User: The target is shikimate dehydrogenase (NADP(+)) from Hyphomicrobiales.

Target sequence: MNTKKINDFKLGVLGYPLSHTLSPNIHNYWLSNYKLNGIYEKVEVSPKDLKDFFSNNIMQYRGLNVTIPHKVDVFNYMDEVSDSAKVIGAINCITLSDNKLIGSNTDSDGFMQGLTNAYSSINFENKNALVIGAGGASRAIIHSLQMKSVRNISVTNRSQDRLQSLKQIFGNKISVIDWGSIYEQIKNFNLIINCTSLGMLGKDEINIDLSHQKEKSLVIDLVYNPLETRLIVEARKNYHDYLNGIPMLLNQAALSWVRWLAINPRITDELISNISNSIT

Starting minibinder: MISKEEAKERIETVIKARKEMGYKVDDSDKRVQAVLDKYLDKPLTEEEFQEFVLELIEVYKELKKE

Folding the sequences together gives this model.
Amino acid sequence: MNTKKINDFKLGVLGYPLSHTLSPNIHNYWLSNYKLNGIYEKVEVSPKDLKDFFSNNIMQYRGLNVTIPHKVDVFNYMDEVSDSAKVIGAINCITLSDNKLIGSNTDSDGFMQGLTNAYSSINFENKNALVIGAGGASRAIIHSLQMKSVRNISVTNRSQDRLQSLKQIFGNKISVIDWGSIYEQIKNFNLIINCTSLGMLGKDEINIDLSHQKEKSLVIDLVYNPLETRLIVEARKNYHDYLNGIPMLLNQAALSWVRWLAINPRITDELISNISNSIT
Amino acid sequence: MISKEEAKERIETVIKARKEMGYKVDDSDKRVQAVLDKYLDKPLTEEEFQEFVLELIEVYKELKKE
């Protein structure tokens, strides 16, 4: 069996740990479909080894996605950073171009493209949005909502310190909601987005009652494992619109391909089915 | 087939990504307009859409050298 293959290029996902990432499944599906001689691999690098990785290993890759815990620290190693990644404060996409490292963020546009593909008639200017979470995903979501002129953006988080830090970043463009008041205030929001790991397999749940909403809502959970979180089930049971994390997952990956390979890959029903089935 | 409306939306996403990578993007340049006119006149196959992307990116590479 030939175990040595000379690839034209290498891609990967940089993070620690990476045991549960679906990114290789997505990108290797496209590499096969577009008949490209490349590979997408897991690049497990602990925080203490990050400097050594950028000194000695980075140049073998045409591009990398970046996930937890490195989305912020990789700023230190970029030659250039896109304006949106600077505003968001997180990099999920590194491109090697002309021996320079360019950091960018595909989470913000990937989220919005996934959302508008699923709900093409959405009116953002009528949305009173609640964003749950204060991390990098939350920043990317807030940025995308601001670009769509959402009427009001409110943010809540279990950690008060992180919520105040987010307020410093976005200022008057967001309102902060105390975590303890979310249950009595939830009825006032018609766009609700979970940007935390709450509801993910093995994590604490979000238990929000959606039966008293003032109007039909759109409920988005960036969690995709399980495919139907309790938040999504609650939305469905109460006849709200809903979306899980699969559209954002696939669209952020496609936007990375544009940067790395100058290809805008197609998100086919087969790909969606393959990824969804691997989660079961 | 990709409708011209879908192709326009998708190509705008490609243009934004190239701008974020630091490429000069000049939509008024006649070479850029010629590529847009060539491909956005009719529905496209997926293969034709990827040709569109490649042609547009080559024009932006030429502009960067200038």

All structures and effects on binding here are computed predictions, not measurements.

In the first round, does the binder swap L54K enhance binding?

Expert: Yes, it is predicted to, and it becomes the current lead. On binder helix 3, L54 only grazes target A262, and lysine grazes both A262 and I263, which hardly explains the gain. Elsewhere, binder M21 settles against target T95 and I102, while binder T13 eases off target L255.

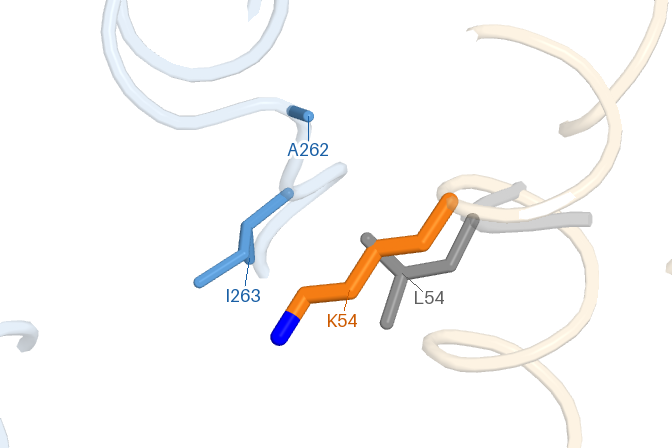
L54K beside target A262 and I263, with the old side chain gray, the new one orange and target residues blue. Throughout, dashed lines are the polar contacts of just the one model drawn; the description keeps to bonds found in a majority of the models.

User: Would T13S/R18F/F49E bind better or worse than the current lead?

Expert: Better, by prediction, and all three swaps carry forward. On binder helix 1, S13 turns a faint contact with target Q113 into a hydrogen bond, and F18 rests against target V258, which arginine only brushes. On helix 3, E49 hydrogen-bonds to target N264 where phenylalanine simply lies against it. Each new side chain suits its partner's polarity, but none can be credited alone.

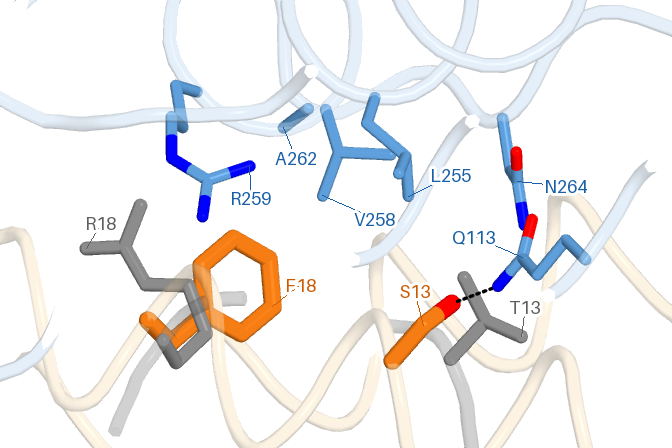
T13S and R18F, with target residues including Q113 and V258.

User: Is E49Q likely to strengthen binding?

Expert: No, it is predicted to weaken it greatly, so E49 stays. Glutamine loses the hydrogen bond to target N264 and finds no steady partner. The pose shifts, and binder R10 and V14 also lose contacts with N264. Since the two side chains are similar in size, the negative charge probably matters.

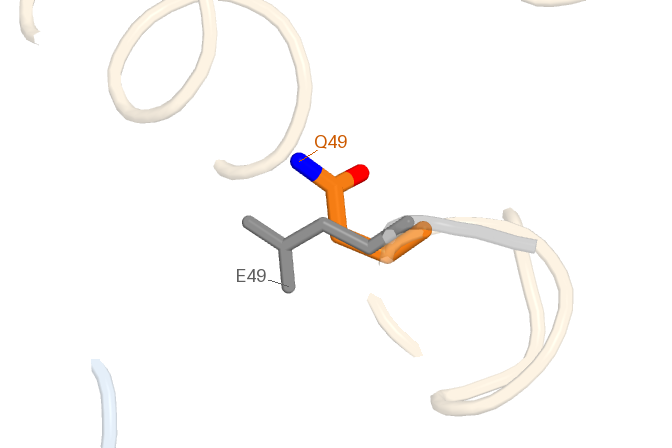
E49Q, with the old binder laid onto the new pose and no target residue near enough to draw.

User: Does M21N enhance binding?

Expert: No, predicted binding is essentially unaltered, and the lead keeps M21. On binder helix 1, methionine lies against target R259. Asparagine keeps that contact, hydrogen-bonds to the R259 backbone and reaches target T95, yet these additions bring no clear benefit.

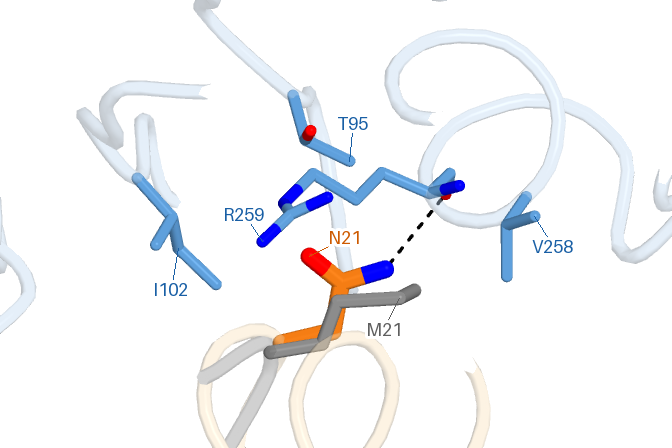
M21N among target T95, I102, V258 and R259.

User: Would R10E/V14F/V53F bind better or worse than the current lead?

Expert: Far worse, according to the prediction, so the swaps are dropped. Binder R10 hydrogen-bonds to the backbone of target N264, whereas E10 makes only glancing contacts. Binder F14 keeps valine's contact with target V258 but loses N264, and binder position 53 moves from target A262 to N264. Binder E46 also loses target Y34. Charge reversal or added bulk could be responsible.

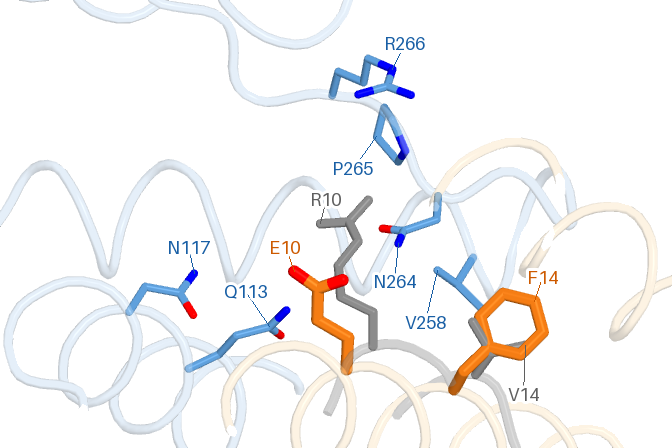
R10E and V14F, with target residues including V258 and N264.

User: Is K16E likely to strengthen binding?

Expert: No, much weaker binding is expected, and K16 remains. This lysine on binder helix 1 forms a salt bridge with target D109. Glutamate holds no lasting contact, and the pose shifts. Replacing attraction with repulsion between two acids is the likely cause.

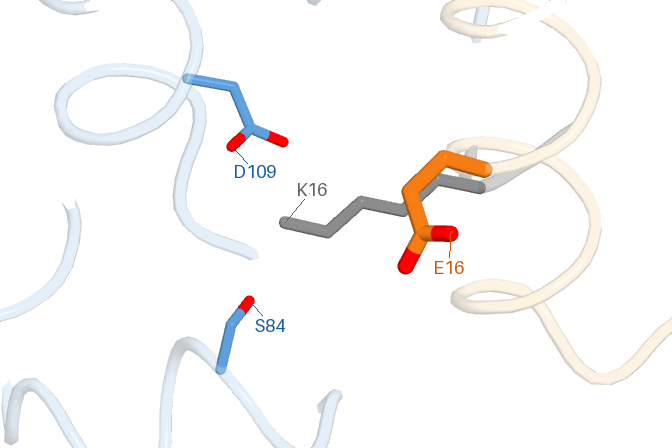
K16E near target S84 and D109.

User: Does M21L enhance binding?

Expert: No, modelled binding is about the same, so the lead stands. Leucine retains methionine's contact with target R259 and adds T95 and I102, as suits a hydrophobic side chain. Binder L44 gains a backbone hydrogen bond to target R266, while binder E20 loses its bond to target S84. These changes may offset each other.

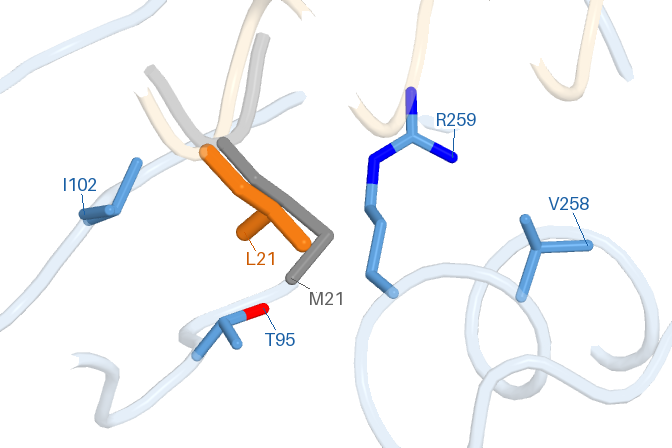
M21L with target T95, I102, V258 and R259.

User: Would A17W bind better or worse than the current lead?

Expert: Far worse in the prediction, so A17 is kept. On binder helix 1, alanine nestles against target V258 and R259. Tryptophan contacts target I102, S104 and R259 in a shifted pose, where binder E20 loses its salt bridge to R259 and binder M21 loses that residue too. The large ring seems not to fit the original arrangement.

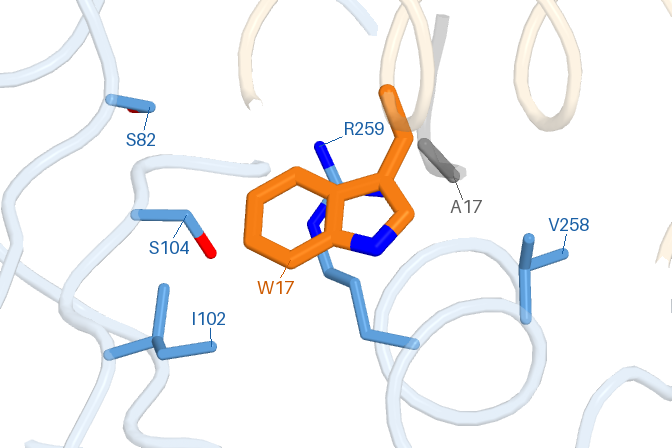
A17W among target S82, I102, S104, V258 and R259.

User: Is I2V likely to strengthen binding?

Expert: No, it is expected to weaken it, and I2 stays. From a binder loop, isoleucine leans against target R266, which the shorter valine scarcely reaches. That lost packing may outweigh the backbone hydrogen bond that binder L44 gains to the same arginine.

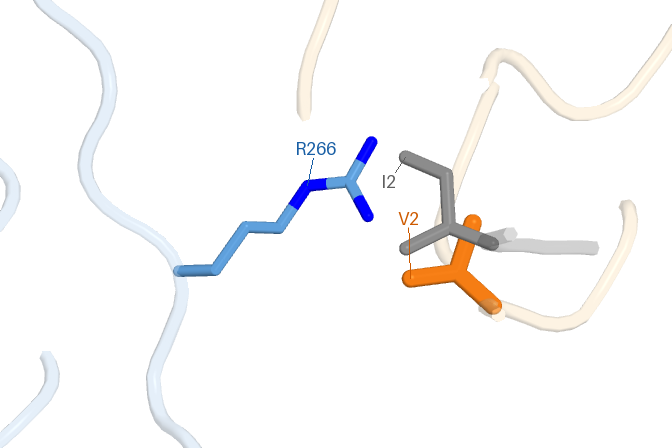
I2V beside target R266.

User: Does R10T/V14Y/K16L enhance binding?

Expert: No, it sharply reduces predicted binding, and the lead is unchanged. In the lead, binder R10 hydrogen-bonds to the target's N264 backbone, V14 sits against target V258 and N264, and K16 pairs with target D109. The variant cannot be placed reliably, so its contacts are unknown. Leucine cannot form that salt bridge, which may contribute, but no swap is isolated.

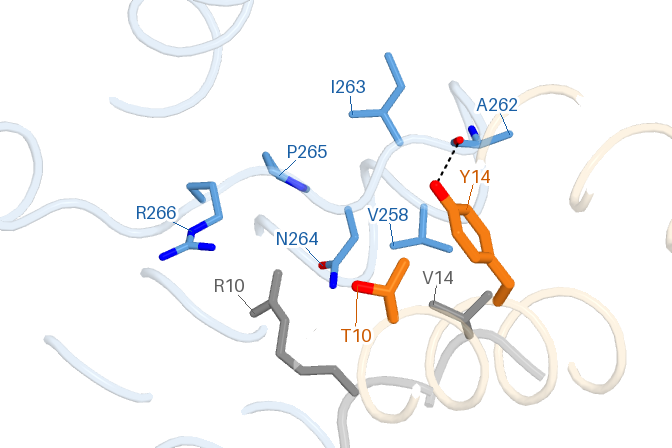
V14Y and R10T, with target residues including V258 and N264.

User: Would S13T/A17L/Q50E bind better or worse than the current lead?

Expert: Far worse, as computed, so none is adopted. The swaps affect binder S13's hydrogen bond to target Q113, A17's fit against target V258 and R259, and Q50's hydrogen bond to the target's N264 backbone. Leucine might crowd the interface, and glutamate lacks glutamine's hydrogen-bond donor, but the new pose is too uncertain to confirm either idea.

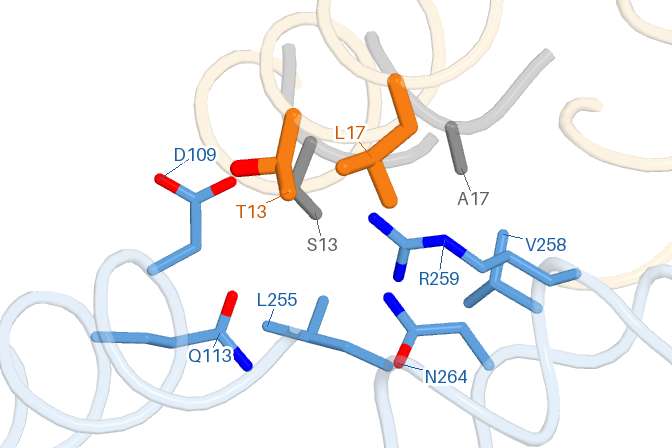
A17L and S13T, with target residues including Q113, V258 and R259.

User: Is I57L likely to strengthen binding?

Expert: Yes, the prediction says so, and this becomes the current lead. On binder helix 3, both isoleucine and leucine only skim target A262. They differ in branching, but the contacts do not explain the improvement.

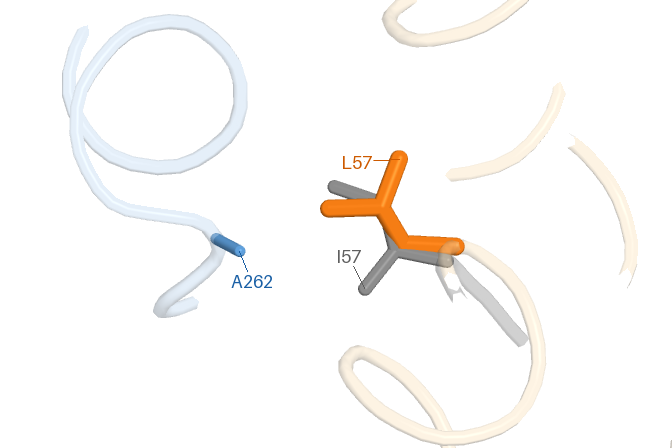
I57L next to target A262.

User: Does M21A enhance binding?

Expert: No, it reduces predicted binding, so M21 remains. Alanine still touches target R259. Elsewhere, binder F18 gains target A262 and binder K64 pairs with target D98, but binder R10 and T45 lose hydrogen bonds to target P265 and R266, respectively. Since asparagine and leucine are tolerated here, alanine may simply be too small.

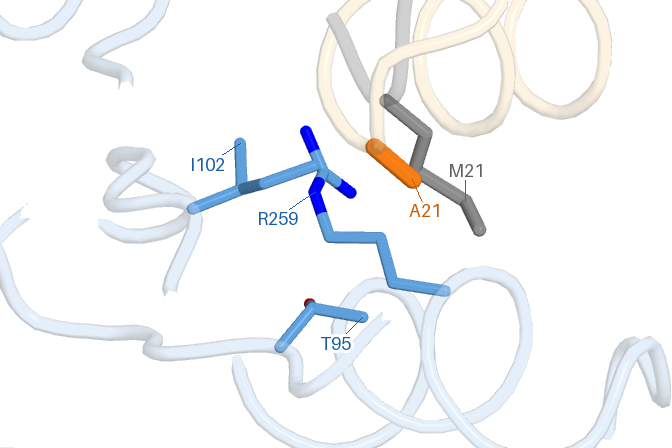
M21A with target T95, I102 and R259.

User: Would A17E bind better or worse than the current lead?

Expert: Neither; it is predicted to bind about the same, and A17 stays. Glutamate keeps alanine's contact with target V258, adds L255 and forms a salt bridge with R259, but it also approaches the acidic target D109. Attraction and repulsion may cancel. The position evidently accepts some side chains larger than alanine.

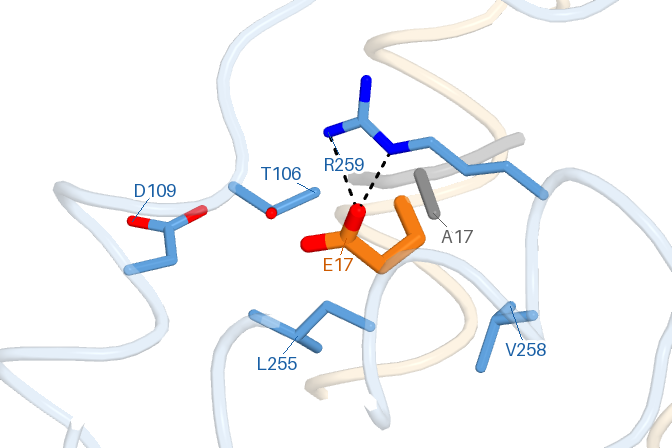
A17E among target T106, D109, L255, V258 and R259.

User: Which design is best overall?

Expert: The one carrying T13S/R18F/F49E/L54K/I57L. It is predicted to bind far better than the start, with a confidently modelled interface.

Final sequence: MISKEEAKERIESVIKAFKEMGYKVDDSDKRVQAVLDKYLDKPLTEEEEQEFVKELLEVYKELKKE

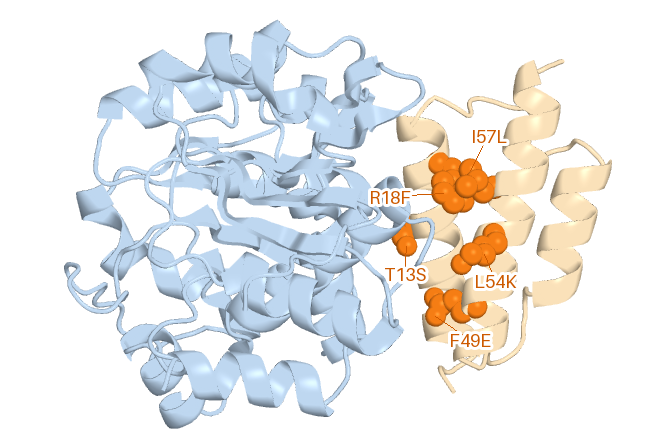
The final complex, with the target pale blue, the binder pale orange and side chains that differ from the start as orange spheres.

User: What does this target want from a binder?

Expert: On binder helix 1, the predictions favor complementary charges around a nonpolar patch. K16 pairs with target D109 and E20 with target R259, while V14, A17 and F18 cover target V258. Binder position 21 does best with a medium or long side chain, polar or not.

They also favor a polar network around target N264 and R266. Binder R10, E49 and Q50 hydrogen-bond to N264, while R266 meets the binder's acidic E49, hydrophobic I2 and the backbone of L44 and T45. Binder E46 adds a hydrogen bond to target Y34, and binder V53 covers target A262. The binder's K54 and L57 are preferred despite little direct contact.

The binder changes to avoid, by these predictions, are reversing the charge at 16, neutralizing 49, placing tryptophan at 17, shortening I2 and trimming 21 to alanine. Replacing R10 alongside an aromatic at 14 is also disfavored, though that evidence comes only from combined swaps.